The target is a bulb-type lectin domain-containing protein from Chitinophagaceae, and the sequence used here may be just one domain of it. The binder is a 65-residue helical minibinder. All structures and outcomes below are computed predictions, and none has been tested at the bench.

Target sequence: MKQLLFLLCITLSIQVFAQSPPRIRVPGSSPEEQMAKRQGFFKAGTSFTKGQRYYSEDNRYCFIWQEDGNLVVYKMNGKKFNAVWNAGTAGKATKTCVFQRDGNLVLYDFTNKPIWNAFTDNLNKARAKGNKGDLFFPSGSKPYMVMQNDGNLVIYAVSYPGTGSTRWASDSYEKNN

Starting binder: MTEKEKEFKDRVKLIVKLFKEGKTIMAQLEVLHLVDSFKDDPKLKGKAEAAFEWLDEEIEKAKKQ

In silico complex, binder last:
Amino acid sequence: MKQLLFLLCITLSIQVFAQSPPRIRVPGSSPEEQMAKRQGFFKAGTSFTKGQRYYSEDNRYCFIWQEDGNLVVYKMNGKKFNAVWNAGTAGKATKTCVFQRDGNLVLYDFTNKPIWNAFTDNLNKARAKGNKGDLFFPSGSKPYMVMQNDGNLVIYAVSYPGTGSTRWASDSYEKNN
Amino acid sequence: MTEKEKEFKDRVKLIVKLFKEGKTIMAQLEVLHLVDSFKDDPKLKGKAEAAFEWLDEEIEKAKKQ
């Protein structure tokens, strides 16, 4: 029985977690304000609170800037949770964690020096695979960050023409084999 | 039809296509971008906001099925 529930969770196609409350619509609020209140979505300019969990819409994943200075994505599993990605900043003195208007996600120390940032992380991962990589965010595009139901924490650049592009990801997504 | 109206129509088609393909996050981001792109267009602003509301309702319907 638990194996069947586990397999269903892996497929995600029929996972019933219908206990989430209806999303509250505030009259007169802009679509961007409404989206920023949607669980798992973050607009550029968002500063994160140390120790606060920021959940995916289905509550199966969260990210947290921890008191130990680490930035971690966890998979939630009932009363337990497992780290599926981290920035590697445990033990660092971190002052701010911000999704910036330039599309970067940055951890700053108390001298406002970046300790970790998504653009450099993306570049390093590309170079480890023998690719050039880049550090820029496309001009004229809008950055959004999403804690996704598949466990991936992703920064998107959204523009037209085109369907947008991924600018950084934790790559902690579930592989639906 | 104007160039802006053609663009608007094409972008709404993309949003619908993305949603039907199960790419719900991309559809949500594209409709938000649509609203921002036409926020100062008196003819299309309301239609862009209606597309946002439509997608939001469709997502909620899909959760109940």
């Amino acid at each position: 029985m638990k194996q069947l529930l586990f397999l269903l969770c892996i497929t995600l196609s029929i996972q019933v977690f219908a206990q989430s409350p209806p999303r509250i619509r505030v009259p007169g609020s802009s679509p961007e304000e409404q989206m920023a209140k949607r669980q798992g979505f973050f607009k550029a300019g968002t500063s994160f609170t140390k120790g606060q969990r920021y959940y995916s819409e289905d509550n199966r994943y969260c990210f947290i800037w921890q008191e130990d200075g680490n930035l971690v994505v966890y998979k939630m599993n009932g009363k337990k949770f497992n780290a599926v990605w981290n920035a590697g900043t445990a033990g660092k003195a971190t002052k701010t964690c911000v999704f910036q208007r330039d599309g970067n996600l940055v951890l700053y120390d108390f001298t406002n020096k970046p300790i970790w940032n998504a653009f450099t992380d993306n570049l390093n991962k590309a170079r480890a695979k023998g690719n050039k990589g880049d550090l820029f965010f496309p001009s004229g595009s809008k950055p959004y960050m999403v804690m996704q139901n598949d466990g991936n924490l992703v920064i998107y650049a959204v523009s037209y023409p085109g369907t947008g592009s991924t600018r950084w990801a934790s790559d902690s997504y579930e592989k639906n084999n | 039809m104007t160039e802006k109206e053609k663009e608007f129509k094409d972008r709404v088609k993309l949003i619908v296509k993305l949603f039907k393909e199960g790419k719900t996050i991309m559809a949500q981001l594209e409709v938000l971008h649509l609203v921002d792109s036409f926020k100062d267009d008196p003819k299309l602003k309301g239609k862009a906001e209606a597309a946002f509301e439509w997608l939001d309702e469709e997502i909620e319907k899909a959760k109940k099925q």

The site on the target centers on a hydrophobic strand surface formed by Phe41, Tyr144, Val146, Tyr156 and Val158. A loop running from Ser159 to Thr163 borders one side. On the other are a helix bearing Pro31, Glu32 and Met35, and the charged loop residues Arg38 and Glu57. The binder's second helix lies across the strands, its first helix meets the Ser159 loop, and its third faces the target's helix and charged residues.

The first variant is R11L, in the binder's first helix, where Arg11 rests against the target's Tyr160. The mutation renders the binder less potent in the prediction. Leu11 touches Pro161 instead, the binder shifts, and its Leu14 and Leu29 lose contact with target Thr163 and Phe41, respectively. Arginine's long chain and flat, charged tip may suit the tyrosine ring better than a short, branched side chain does.

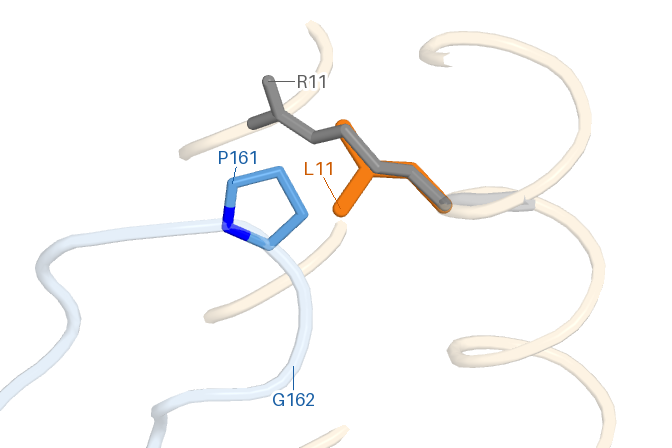
R11L near target Pro161 and Gly162, with the old side chain in gray, the new one in orange and target residues in blue. Here and below, any dashes link polar atoms that lie close in one sampled model; only those that persist from model to model count as bonds in the text.

E30Q changes a second-helix glutamate that hydrogen bonds to the backbone of target Gly164. Against the starting design, this variant is predicted to bind tighter. Gln30 hydrogen bonds to the backbone of Ser159 and Thr163, while binder Leu14 and Leu18 gain contacts with the same loop. An amide can both donate and accept hydrogen bonds, which probably fits this backbone better than a carboxylate does. E30Q is carried forward.

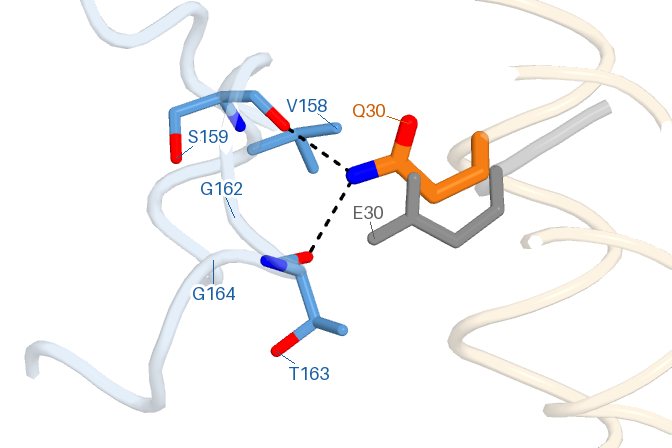
E30Q with target Val158, Ser159, Gly162, Thr163 and Gly164.

Next is D10Q, at a first-helix aspartate that only grazes target Tyr160. It makes no appreciable difference to predicted binding. The binder moves, but Gln10 is just as marginal a contact, suggesting that this position contributes little. Asp10 stays.

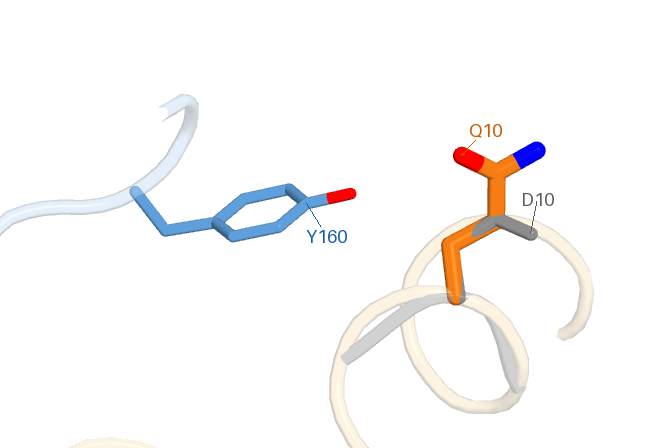
D10Q beside target Tyr160.

L29F enlarges the second-helix leucine that sits among target Phe41, Tyr144, Tyr156 and Val158. The mutation destabilizes the modelled complex. Phe29 keeps those neighbors and also reaches Val146, so the contacts alone do not explain the loss. A rigid ring may simply fit this surface less comfortably than leucine.

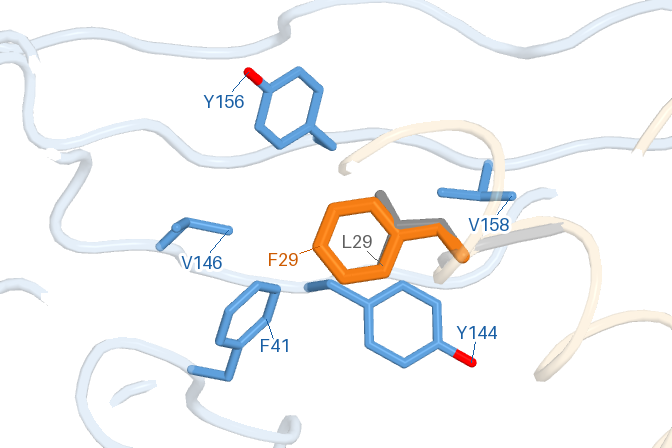
L29F among target Phe41, Tyr144, Val146, Tyr156 and Val158.

L29M/F52L/K63A changes that same leucine and two third-helix residues: Phe52, which touches target Pro31 and Gln34, and Lys63, which forms a salt bridge with Glu57. The computed binding verdict is steady. In a shifted pose, Met29 trades Phe41 for Met35, Leu52 moves to Arg25, and Ala63 has no lasting target contact. Gains and losses could be cancelling, so no single mutation can be called harmless. None is kept.

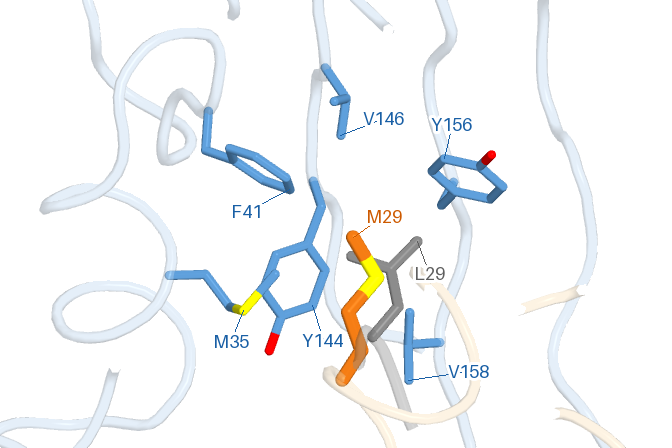
L29M with target Met35, Phe41, Tyr144, Val146, Tyr156 and Val158.

R11K returns to the binder arginine that lies against target Tyr160. Binding-wise, the variant is predicted to be impaired. Lys11 still touches the tyrosine, although the binder repositions. Taken with R11L, this suggests that neither a hydrophobic chain nor a positive charge is enough, and that the flat guanidinium group itself may matter.

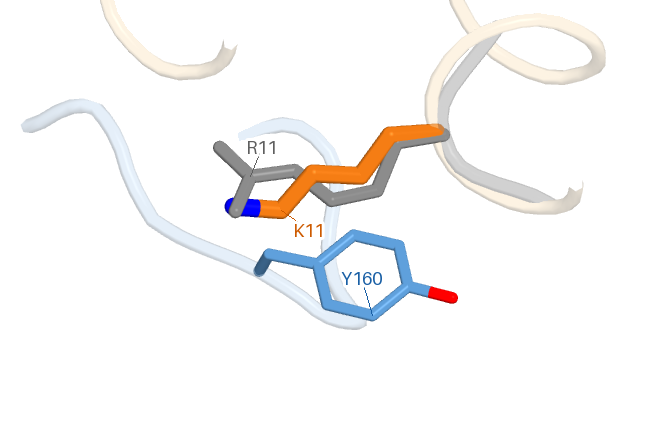
R11K beside target Tyr160.

E49F replaces a third-helix glutamate that touches target Pro31. It leaves the binder neither more nor less potent in the model. Phe49 retains Pro31 and adds Arg25 as the pose shifts, but the extra contact brings no evident benefit.

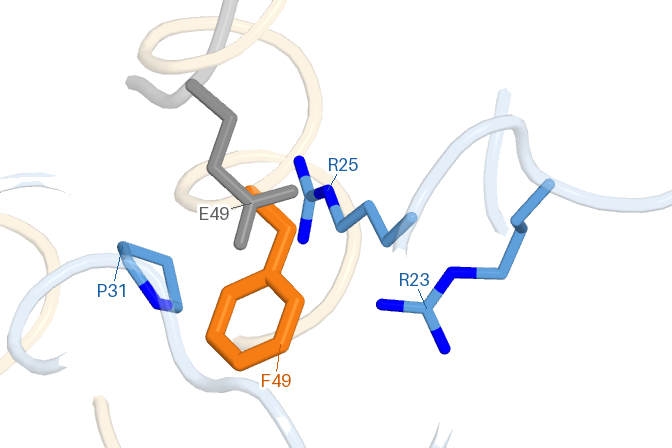
E49F with target Arg23, Arg25 and Pro31.

E49Q swaps the same Pro31-facing glutamate for its neutral amide. The variant and the best design so far are predicted to bind about equally. Gln49 still meets Pro31, so the negative charge seems to matter little in this setting. Glu49 stays for now.

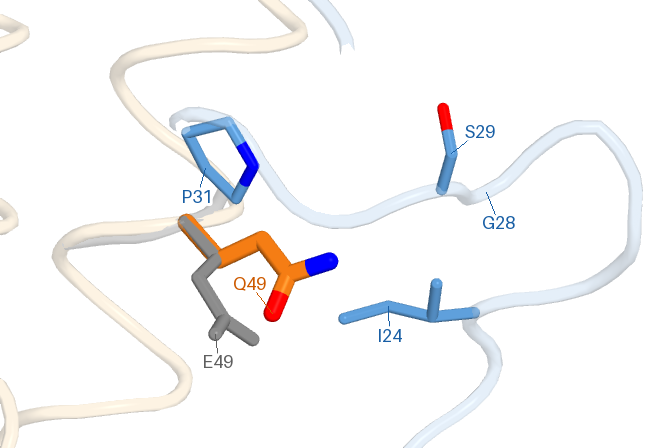
E49Q with target Ile24, Gly28, Ser29 and Pro31.

Now consider Q28R, at a second-helix glutamine that only brushes target Arg38 and Phe41. It helps predicted binding. With the binder repositioned, Arg28 lies along Met35 and Phe41 and forms a salt bridge with Glu57. Its length apparently lets it cover hydrophobic surface and reach an opposite charge, outweighing the nearby like charge of Arg38. Q28R joins E30Q in the best design so far.

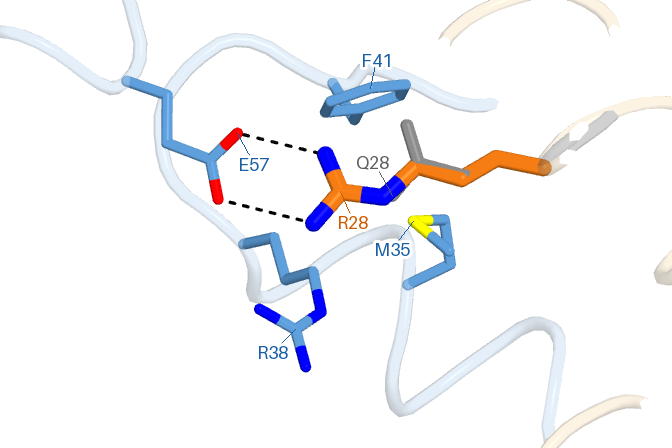
Q28R with target Met35, Arg38, Phe41 and Glu57.

D56E lengthens the third-helix aspartate that forms a salt bridge with target Arg38. The modelled complex is about as stable as before. Glu56 preserves the bridge, so either acid appears able to do the job. The variant is not adopted.

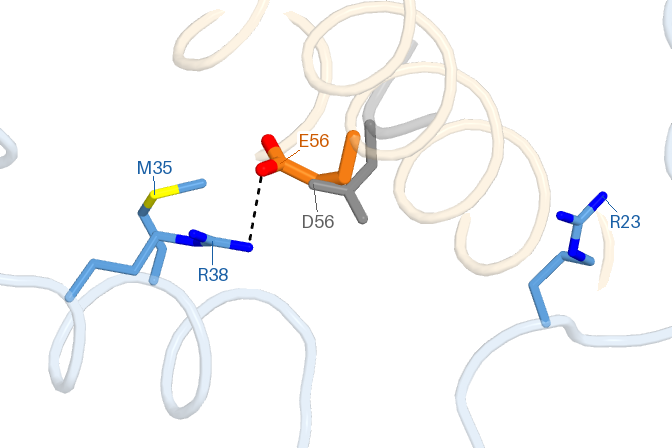
D56E with target Arg23, Met35 and Arg38.

F8H/E49L/D56E combines three mutations. Binder Phe8, in the first helix, has no lasting target contact, Glu49 now only skims target Arg25, and Asp56 pairs with Arg38. The verdict on predicted binding is an improvement. His8 also stays clear of the target, Leu49 settles against Pro31 and Glu32, and Glu56 keeps its bridge while coming near Glu57. The pose shifts, bringing binder Leu29 onto Val146.

Replacing an acid with leucine beside target Glu32 is a plausible gain, and D56E alone changed little. However, phenylalanine and glutamine at position 49 gave no advantage earlier, and neither F8H nor E49L is tested alone, so the credit belongs to the set. All three are carried forward.

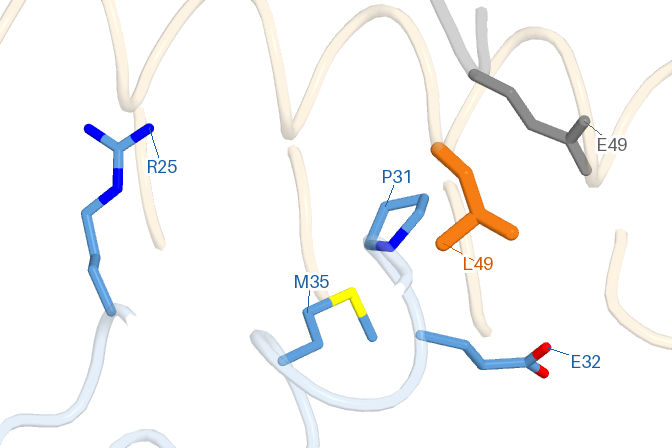
E49L with target Arg25, Pro31, Glu32 and Met35.

M26Y alters a second-helix methionine that contacts target Tyr156, Thr163 and Gly164. Predicted binding is essentially unchanged. Tyr26 exchanges Thr163 for Ser165, and binder Leu29 slips off Val146 as the pose adjusts. There seems to be room for a ring here but no reward for one, and Met26 stays.

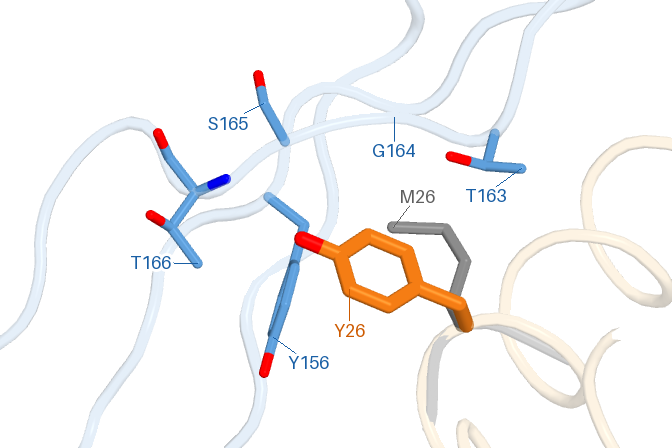
M26Y with target Tyr156, Thr163, Gly164, Ser165 and Thr166.

E56F replaces the binder glutamate that pairs with target Arg38 and sits near Glu57. It makes the binder far less potent in the prediction. Phe56 finds no stable partner on the target. The binder shifts, and although its Glu53 picks up Arg38, its Arg28 loses the bridge to Glu57. Since aspartate and glutamate perform alike, an acid at position 56 probably helps anchor this side of the interface.

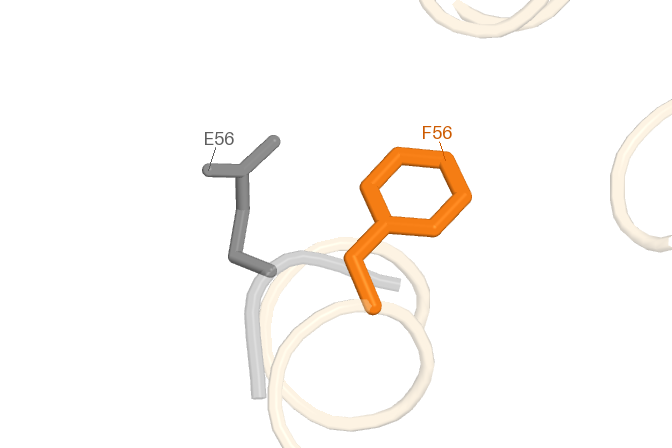
E56F, with no target residue close enough to be drawn.

L29F/Q30S/E53Q changes binder Leu29 on the hydrophobic strands, Gln30, which touches Val158 and bonds to the backbone of Ser159 and Thr163, and Glu53, which touches Pro31. Compared with the best design so far, the variant is expected to bind much more weakly. Phe29 loses Phe41 and Val146, Ser30 bonds to Pro161 and Gly162 instead, and Gln53 leaves the target. In the shifted pose, binder Glu7 and Leu14 also lose Tyr160. L29F was already unfavorable alone, and the short serine may disturb the fit at the loop, but their shares cannot be separated here.

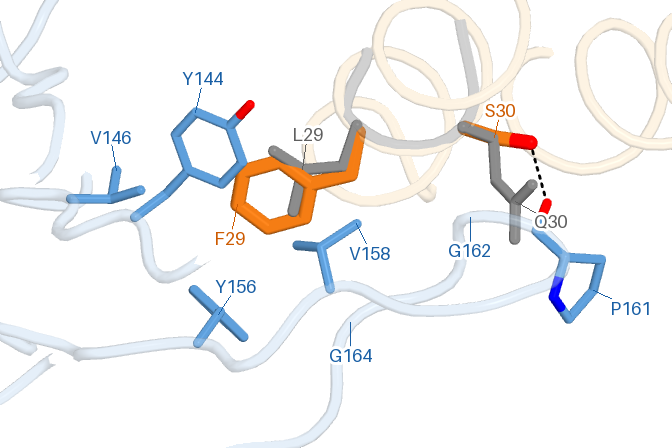
L29F and Q30S with target Tyr144, Val146, Tyr156, Val158, Pro161, Gly162 and Gly164.

L29I puts an isomer in place of the leucine that contacts target Phe41, Tyr144, Val146, Tyr156 and Val158. It hurts predicted binding. Ile29 no longer reaches Phe41, and the binder also loses the Met26 contact with Thr163 and the His33 hydrogen bond to Tyr144. With phenylalanine also unfavorable, shape seems to matter here as well as hydrophobicity. Leu29 stays.

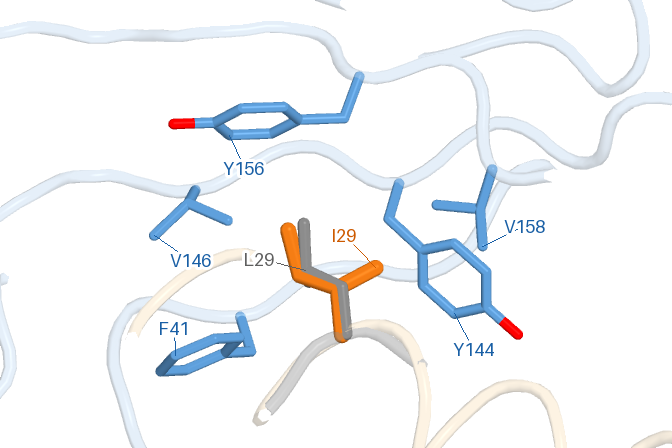
L29I among target Phe41, Tyr144, Val146, Tyr156 and Val158.

The best design overall carries F8H/Q28R/E30Q/E49L/D56E. It is predicted to bind far better than the starting design, and its interface is modelled with confidence.

Final binder: MTEKEKEHKDRVKLIVKLFKEGKTIMARLQVLHLVDSFKDDPKLKGKALAAFEWLEEEIEKAKKQ

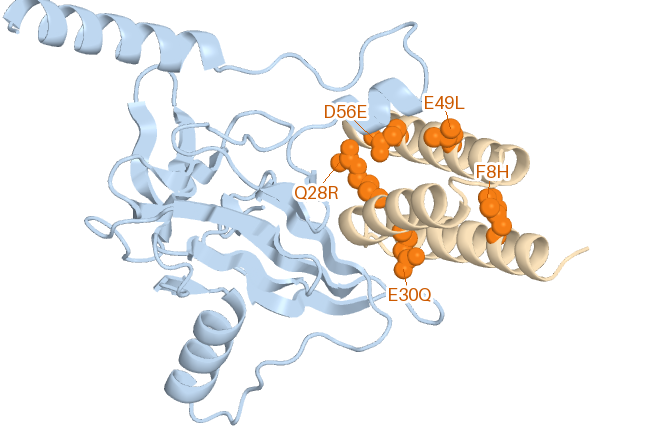
The final complex, with the target in pale blue, the binder in pale orange and side chains that differ from the start as orange spheres.

For this target, the predictions favor a hydrophobic center with specific polar contacts on either side. Binder Leu29 occupies the middle of the strand surface, flanked by Ile25, Met26, Leu32 and His33. At the target's loop, they favor glutamine at binder position 30 for backbone hydrogen bonds and arginine at 11 against Tyr160. On the opposite side, they favor arginine at 28, reaching over Phe41 to Glu57, and either acid at 56, paired with Arg38. Binder Leu49 and Phe52 cover the target's helix around Pro31, though the evidence for leucine comes only from a combined variant.

Binder positions 10, 26 and 49 tolerate the single substitutions tried. The predictions argue against phenylalanine or isoleucine at 29, leucine or lysine at 11, a return to glutamate at 30, and above all trading the acid at 56 for phenylalanine. None of the aromatic rings introduced alone improves predicted binding, whereas polar side chains that reach a suitable partner do.